Biochemist: A lysine on one of the target's helices sits amid the antibody's loops, met by both chains. The target is a bacterial coiled coil domain-containing protein, and the binder is an Fv.

Target: MDKKEYEQKMEKRLHDMDVEIGRMNAKADAAGADVRAGYQKEIRYLRERRQALKAKLNELRSSGTDAWQDIKLGTEQAWNDLSRAVKSAWSKFR

Starting Fv: VH: DVQLQESGPGLVKPSQSLSLTCTVTGYSITSVEFLNWIRQFPGNKLEWMGYINANGITEYNPSLKSRISITRDTSKNQFFLQLNSVTTEDTATYYCAILLQDLIYWGQGTLVTVSA VL: DIVLTQSPTIMSVSPGEKVTLTCSASSSVLDIYMYWYQQKPGSSPKVWIYSADNLASGVPARFSGSGSGTSYSLTISSMEAEDAASYFCLQDWDPSYTFGGGTKLELK

Predicted structure:
Amino acid sequence: MDKKEYEQKMEKRLHDMDVEIGRMNAKADAAGADVRAGYQKEIRYLRERRQALKAKLNELRSSGTDAWQDIKLGTEQAWNDLSRAVKSAWSKFR
Amino acid sequence: DVQLQESGPGLVKPSQSLSLTCTVTGYSITSVEFLNWIRQFPGNKLEWMGYINANGITEYNPSLKSRISITRDTSKNQFFLQLNSVTTEDTATYYCAILLQDLIYWGQGTLVTVSA
Amino acid sequence: DIVLTQSPTIMSVSPGEKVTLTCSASSSVLDIYMYWYQQKPGSSPKVWIYSADNLASGVPARFSGSGSGTSYSLTISSMEAEDAASYFCLQDWDPSYTFGGGTKLELK
Repeated sequence: MDKKEYEQKMEKRLHDMDVEIGRMNAKADAAGADVRAGYQKEIRYLRERRQALKAKLNELRSSGTDAWQDIKLGTEQAWNDLSRAVKSAWSKFR
Repeated sequence: DVQLQESGPGLVKPSQSLSLTCTVTGYSITSVEFLNWIRQFPGNKLEWMGYINANGITEYNPSLKSRISITRDTSKNQFFLQLNSVTTEDTATYYCAILLQDLIYWGQGTLVTVSA
Repeated sequence: DIVLTQSPTIMSVSPGEKVTLTCSASSSVLDIYMYWYQQKPGSSPKVWIYSADNLASGVPARFSGSGSGTSYSLTISSMEAEDAASYFCLQDWDPSYTFGGGTKLELK
């Protein structure tokens, strides 16, 4: 997979994740008053992790083709961290 | 090192109840996101039966909802399956499985035969 | 419920050939919820690929996963004898797990 293909893949993933976080946020906002604040805290945490991934994607886009493999590793880590956080939050919401 | 072990009777008569225990070692079930029961029929088809989550809330496969119960005993680090009113169609290998972070860890499985 | 369809049910492949196994979902599933399992006769299923494209620990690098939405794939770049097994896809999205029917991969 070349760098441009990887960037496009990760941009789609970021978009799809934004949609998922938005769906979870709607569920959090509809939750009973006794759990709503905790769920909203989880949503803020997810958005922070999402920003970390976006920062890695921006770094990837600005890199040369000979340097991008190292940035790819950090991008994969940020994606995996976000994925774990989303799964953990979703287990609490559903 | 997380390990799961199923235990219980391997033979159950029709119309009786099937009861299984999953014993978890190497991790506290109070910290596990989902505690699952899954079965595999002859011919290898897999079916998710249900879970109990970290908050003690259960979800069941709709096809089993009228006759399944999943419970846990956090002091023994165990969780349990009860399936009522069994028929020969419930003959399967029964697995317990836990979701921990990104991964689902499976037990070794136990064959339960429902036969007159 | 989200239905996962795997075809073909049996695939015979010569050593060294590239293998692609497919899993189609009846509705879109976010890729982080998609898994692949390997199962050999007499053994429990083992997680092989998690979150669509992450290899589980100990899985050979010749395996890869890909896909999004309703279409997911497991690829073996070069078939080895030890890769002969049944492979199942699984989705872990609300409210229940569902499994594909599996593809039995045989060495020709």

Structural biologist: That lysine is K87, numbering each chain sequentially rather than by an antibody scheme. Nearby are the target's W79 and W90, basic K9, R13, R84 and R94, and acidic D16 and E20. All structures and binding effects here are computed, not measured, and may be mistaken.

Biochemist: The starting design is our baseline. Round one pairs light I32V with light N54D. In CDR-L1, I32 packs against target M17, W79, S83, V86 and K87, and its backbone hydrogen-bonds to K87. N54, in CDR-L2, grazes N80. What is the impact on binding strength?

Structural biologist: Predicted strength falls sharply. The pose shifts: V32 contacts only R13 and W79, D54 pairs with K9 and R13, and heavy D102 loses its salt bridge to K87. A smaller side chain or a new charge could each pull the binder out of place.

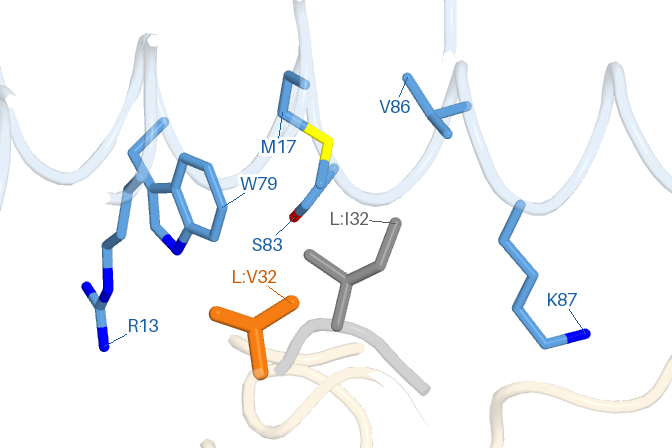
Light I32V near target R13, W79 and K87, with the old side chain gray, the new one orange and target residues blue. In every panel, a dashed line is a polar contact in that particular model; the text follows the consensus of the predictions, so the two can differ.

Biochemist: Next come heavy F34W and light D31N. F34, in CDR-H1, rests on target S91 and R94, while D31 forms a salt bridge with R13. Does the variant gain or lose affinity?

Structural biologist: It loses a great deal of predicted affinity and has no reliable pose. Tryptophan may be too bulky, but the edits cannot be separated.

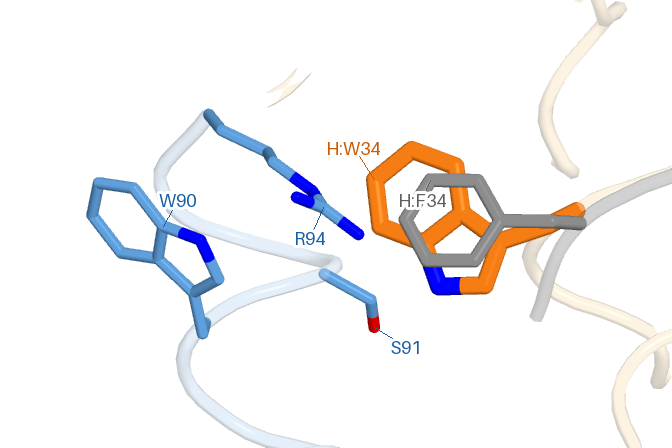
Heavy F34W, overlaid on the earlier pose, beside target W90, S91 and R94.

Biochemist: Light I32L changes the residue against W79 and V86, and light D92T replaces a CDR-L3 acid paired with target R94. Is binding worse or better?

Structural biologist: Much worse in the prediction, with the placement uncertain. Leucine branches differently and threonine has no charge; either could matter.

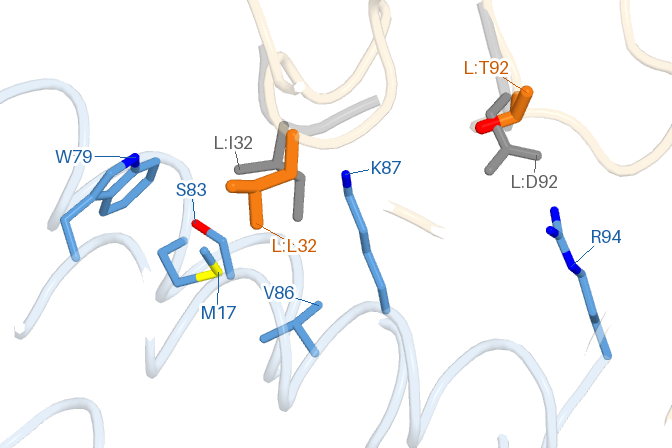
Light I32L and D92T, overlaid on the earlier pose, with target W79, V86, K87 and R94.

Biochemist: Heavy D102, in CDR-H3, forms salt bridges with target R84 and K87. Does D102S raise, lower or preserve binding?

Structural biologist: It lowers predicted binding. Serine hardly reaches either residue, and light D92 loses its salt bridge to R94, though light Y33 gains a hydrogen bond to W90. This basic patch probably wants an acid opposite it.

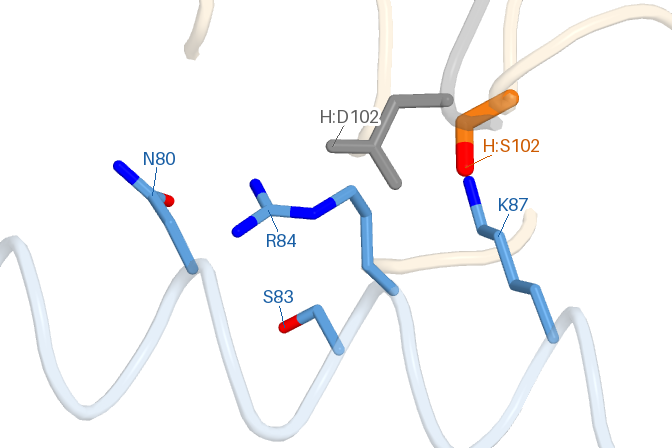
Heavy D102S facing target R84 and K87.

Biochemist: Heavy E33, in CDR-H1, lies against target S91. Is E33Y a gain, a loss or neutral?

Structural biologist: A predicted loss. Tyrosine still lies against S91, so the contacts offer no explanation.

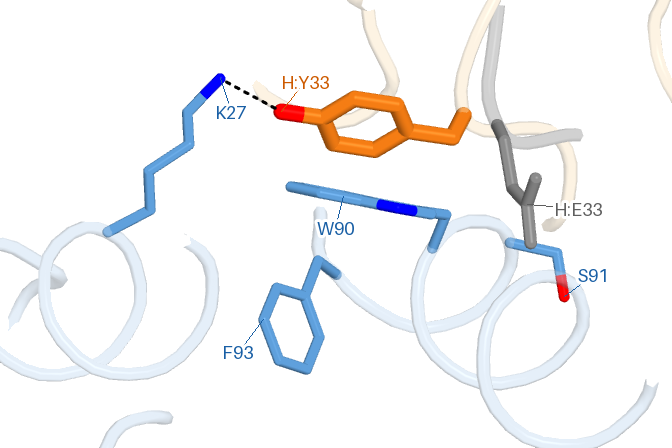
Heavy E33Y near target W90 and S91, with the old binder overlaid on the new pose.

Biochemist: Light D31Y replaces the partner of target R13, and light Y35F alters a tyrosine hydrogen-bonded to K87. What happens to binding strength?

Structural biologist: It is predicted to drop steeply, and no dependable pose emerges. Phenylalanine lacks the hydroxyl for K87, but the new ring at 31 could equally be responsible.

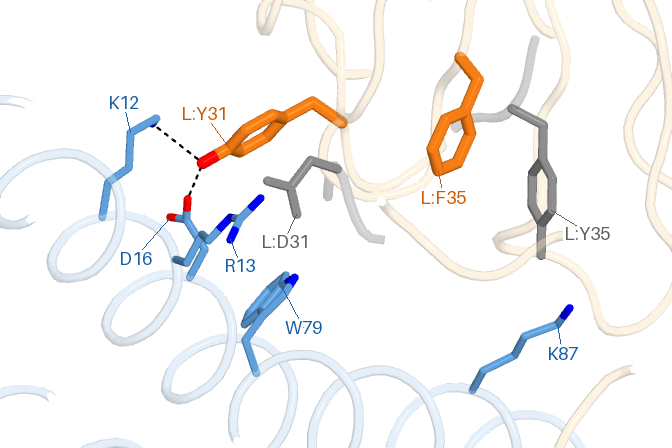
Light D31Y and Y35F with target R13, D16 and K87.

Biochemist: Now light I32Q, at the position against W79 and V86, comes with light S51D, where a CDR-L2 serine hydrogen-bonds to target K87. Is affinity gained or lost?

Structural biologist: Computed affinity is far lower, and the binding geometry is unresolved. A polar amide may suit that largely hydrophobic patch poorly, or aspartate may not fit where serine does.

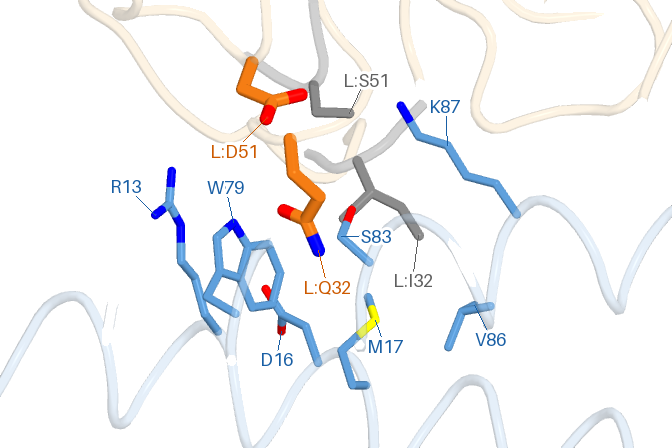
Light I32Q and S51D with target M17, W79, V86 and K87.

Biochemist: Light Y35F, at the hydrogen bond to K87, returns with light D94Y. That CDR-L3 aspartate packs against target W90 and R94. Worse or better?

Structural biologist: Far worse as modelled, without a trustworthy pose. Both variants carrying Y35F fare badly, which makes the hydroxyl a suspect, though neither isolates it.

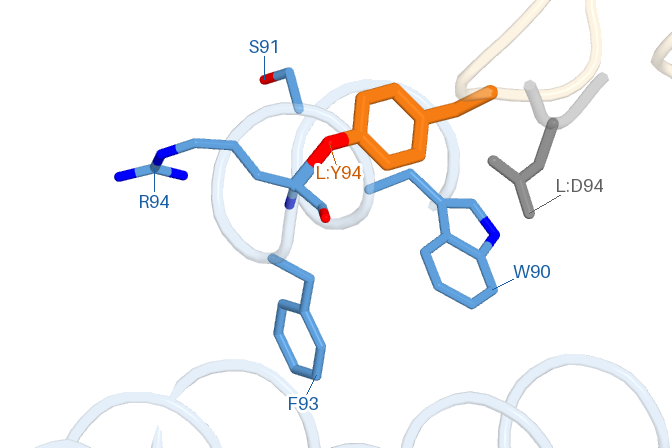
Light D94Y beside target W90 and R94.

Biochemist: Light Y33 hydrogen-bonds to target E20 and packs against E20 and W90. Does Y33M raise, lower or preserve binding?

Structural biologist: It greatly lowers predicted binding and leaves the pose in doubt. A flexible methionine probably cannot replace a flat ring against W90.

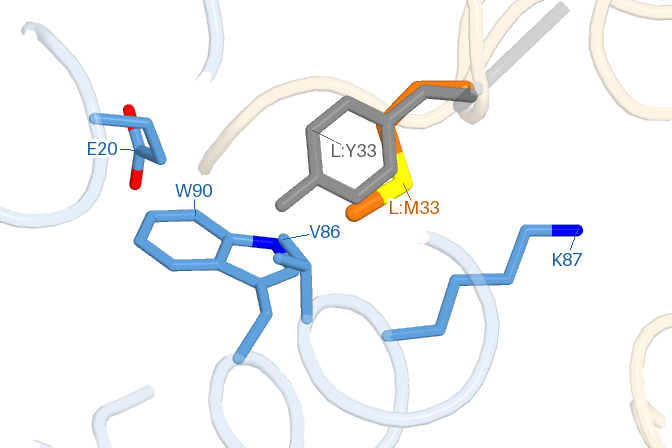
Light Y33M among target E20, V86, K87 and W90.

Biochemist: Heavy N53, in CDR-H2, only brushes target S91. How would you label N53D?

Structural biologist: A large predicted loss, with no settled pose. So faint a contact doesn't explain it. Aspartate is nearly the same shape, so perhaps the charge, or losing the amide's hydrogen-bond donor, is the problem.

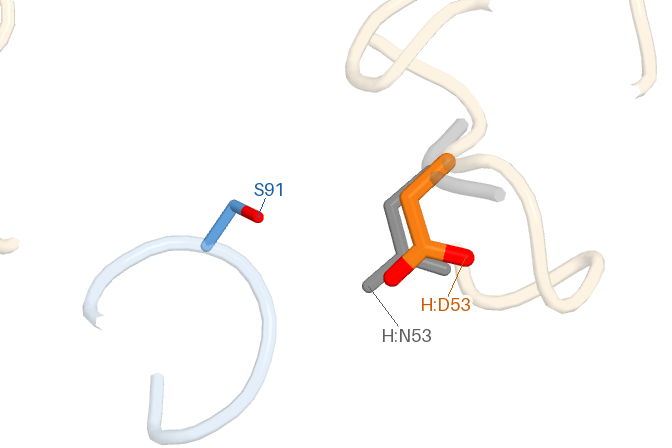
Heavy N53D near target S91.

Biochemist: Heavy N53D, beside S91, now joins light N54T, whose asparagine grazes target N80. What is the effect on binding strength?

Structural biologist: Another large computed decrease, again with uncertain placement. N53D does that alone, so we learn little about threonine.

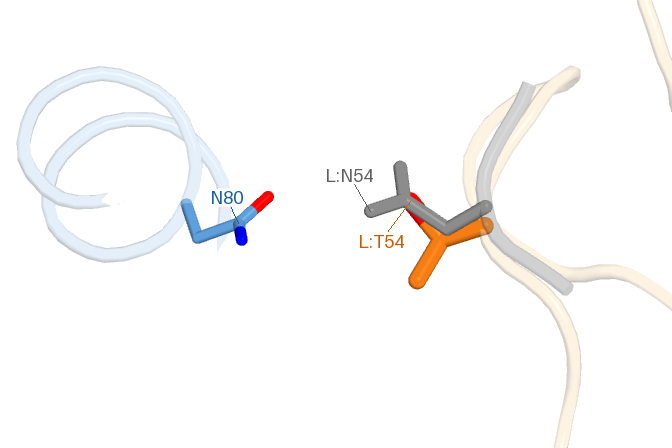
Light N54T near target N80.

Biochemist: Light D53, in CDR-L2, forms salt bridges with target K9 and R13. Does D53Y gain or lose affinity?

Structural biologist: It is expected to lose a lot. Tyrosine makes only glancing contact with them, and a neutral ring presumably cannot replace the attraction between opposite charges.

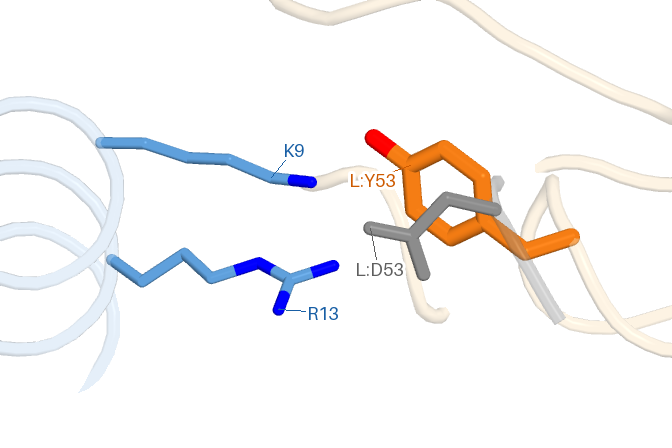
Light D53Y facing target K9 and R13.

Biochemist: Light L30R and D31W are neighbors in CDR-L1. L30 packs against target D16 and E20, and D31 pairs with R13. Is binding worse or better?

Structural biologist: Much worse by prediction, and the complex has no convincing arrangement. Arginine might seem suited to those acids, but any benefit is invisible here. Two larger side chains may crowd the loop.

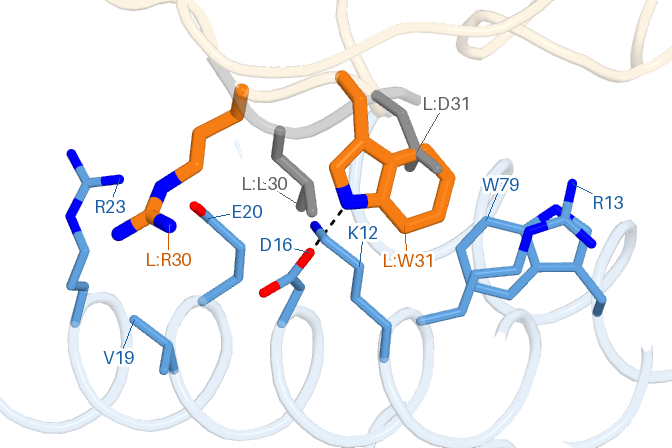
Light L30R and D31W with target R13, D16, E20 and W79.

Biochemist: Heavy N53Q changes the residue brushing S91, and light I32V the one against W79 and V86. Is binding raised, lowered or preserved?

Structural biologist: Lowered greatly in the model, with no clear pose. Every variant replacing I32 has done badly, suggesting its shape matters, although each carries another edit.

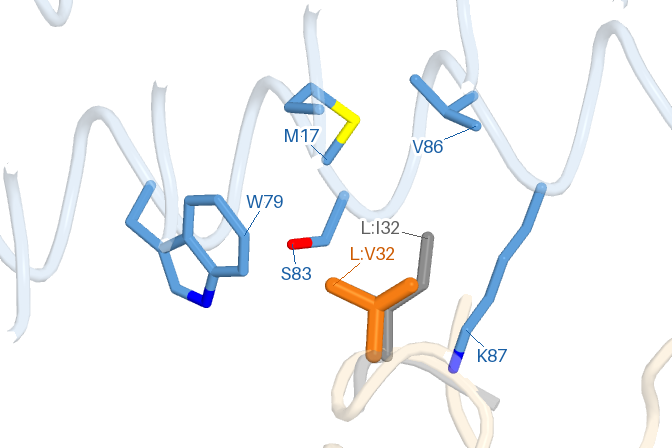
Light I32V, overlaid on the earlier pose, with target M17, W79, V86 and K87.

Biochemist: Heavy N53D, near S91, is paired with light D31P, at the salt bridge to R13. Gain, loss or neutral?

Structural biologist: A large predicted loss, and the pose is unreliable. Proline could distort the loop, but N53D suffices to explain the result.

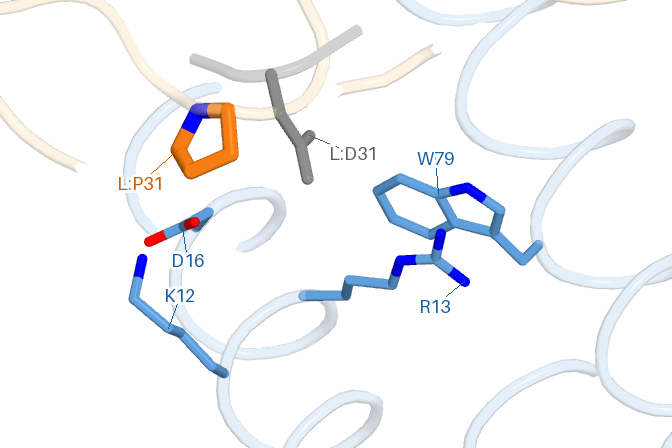
Light D31P near target R13, D16 and W79.

Biochemist: This round combines heavy F34H and light D53E. F34 rests on target S91 and R94, and D53 pairs with K9 and R13. How does binding strength respond?

Structural biologist: Predicted strength increases, and both edits enter the baseline. E53 keeps those salt bridges, despite approaching the target's acidic E76, while H34 just skims R94. Heavy N53 gains a hydrogen bond to the R94 backbone, and light Y33 one to W90. A longer acid or a smaller, polar ring may let the binder settle better, but neither edit earns the credit alone.

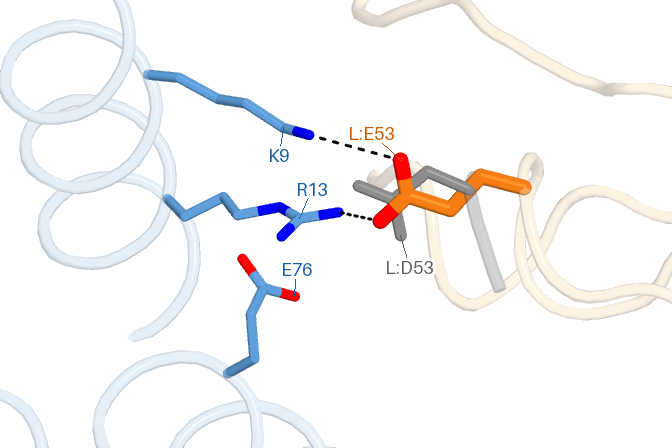
Light D53E with target K9, R13 and E76.

Biochemist: On that baseline comes light L30F, where leucine packs against target D16 and E20. Is affinity gained or lost?

Structural biologist: Predicted affinity rises, and F30 is carried forward. The ring keeps those contacts and reaches M17 and W79, probably covering more hydrophobic surface. Heavy H34 now packs against S91 and hydrogen-bonds to its backbone, while light I32 loses touch with V86 and light Y33 loses its hydrogen bond to W90.

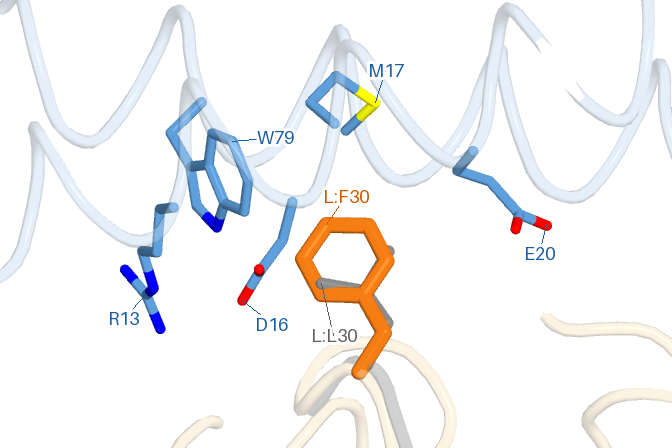
Light L30F against target D16, M17, E20 and W79.

Biochemist: Then light D31E and Y33F. D31 pairs with target R13. Y33 hydrogen-bonds to E20 and packs against E20, K87 and W90. Worse or better?

Structural biologist: Better, by prediction, so both are kept. F33 retains the packing without the hydrogen bond, suggesting that the ring is what matters. E31 loses the salt bridge and sits near the like-charged D16, which hardly explains a gain. Elsewhere, heavy Y51 hydrogen-bonds to the R94 backbone and light I32 regains V86. These may help, but the edits' shares are unknown.

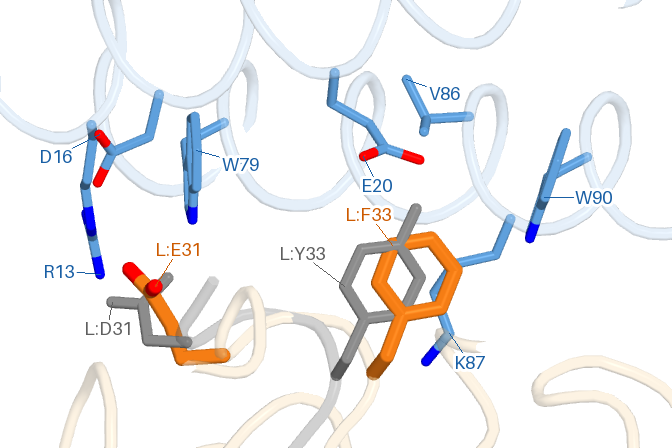
Light Y33F and D31E with target R13, D16, E20, K87 and W90.

Biochemist: Which design is best overall?

Structural biologist: That one, carrying heavy F34H and light L30F, D31E, Y33F and D53E. It is predicted to bind far better than the start, with a confidently modelled interface.

Final Fv: VH: DVQLQESGPGLVKPSQSLSLTCTVTGYSITSVEHLNWIRQFPGNKLEWMGYINANGITEYNPSLKSRISITRDTSKNQFFLQLNSVTTEDTATYYCAILLQDLIYWGQGTLVTVSA VL: DIVLTQSPTIMSVSPGEKVTLTCSASSSVFEIFMYWYQQKPGSSPKVWIYSAENLASGVPARFSGSGSGTSYSLTISSMEAEDAASYFCLQDWDPSYTFGGGTKLELK

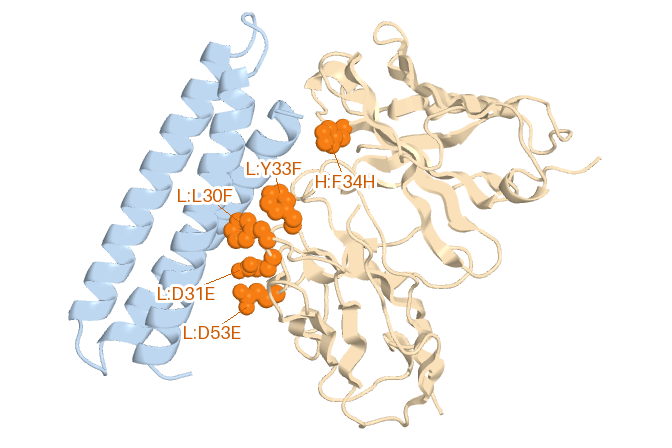
The whole final complex, with the target pale blue, the binder pale orange and side chains differing from the start as orange spheres.

Biochemist: So what does this target want from a binder?

Structural biologist: The predictions favor hydrophobic packing by CDR-L1, flanked by acids. Light 30 suits phenylalanine against target M17 and W79, light 32 appears to suit isoleucine against W79 and V86, and light 33 wants an aromatic ring against W90. Target K87 takes hydrogen bonds from light Y35, light S51, the light I32 backbone and heavy Q101. Acids belong at light 53, facing K9 and R13, and at heavy 102, facing R84. Around target S91 and R94, the best model uses heavy H34, Y51 and N53 to hydrogen-bond to the backbone.

The predictions argue against neutralizing those acids, and against methionine at light 33, tyrosine at heavy 33 or aspartate at heavy 53. Replacing light I32 or Y35, or putting anything but an acid at light 31, also looks risky, though that evidence comes only from paired edits.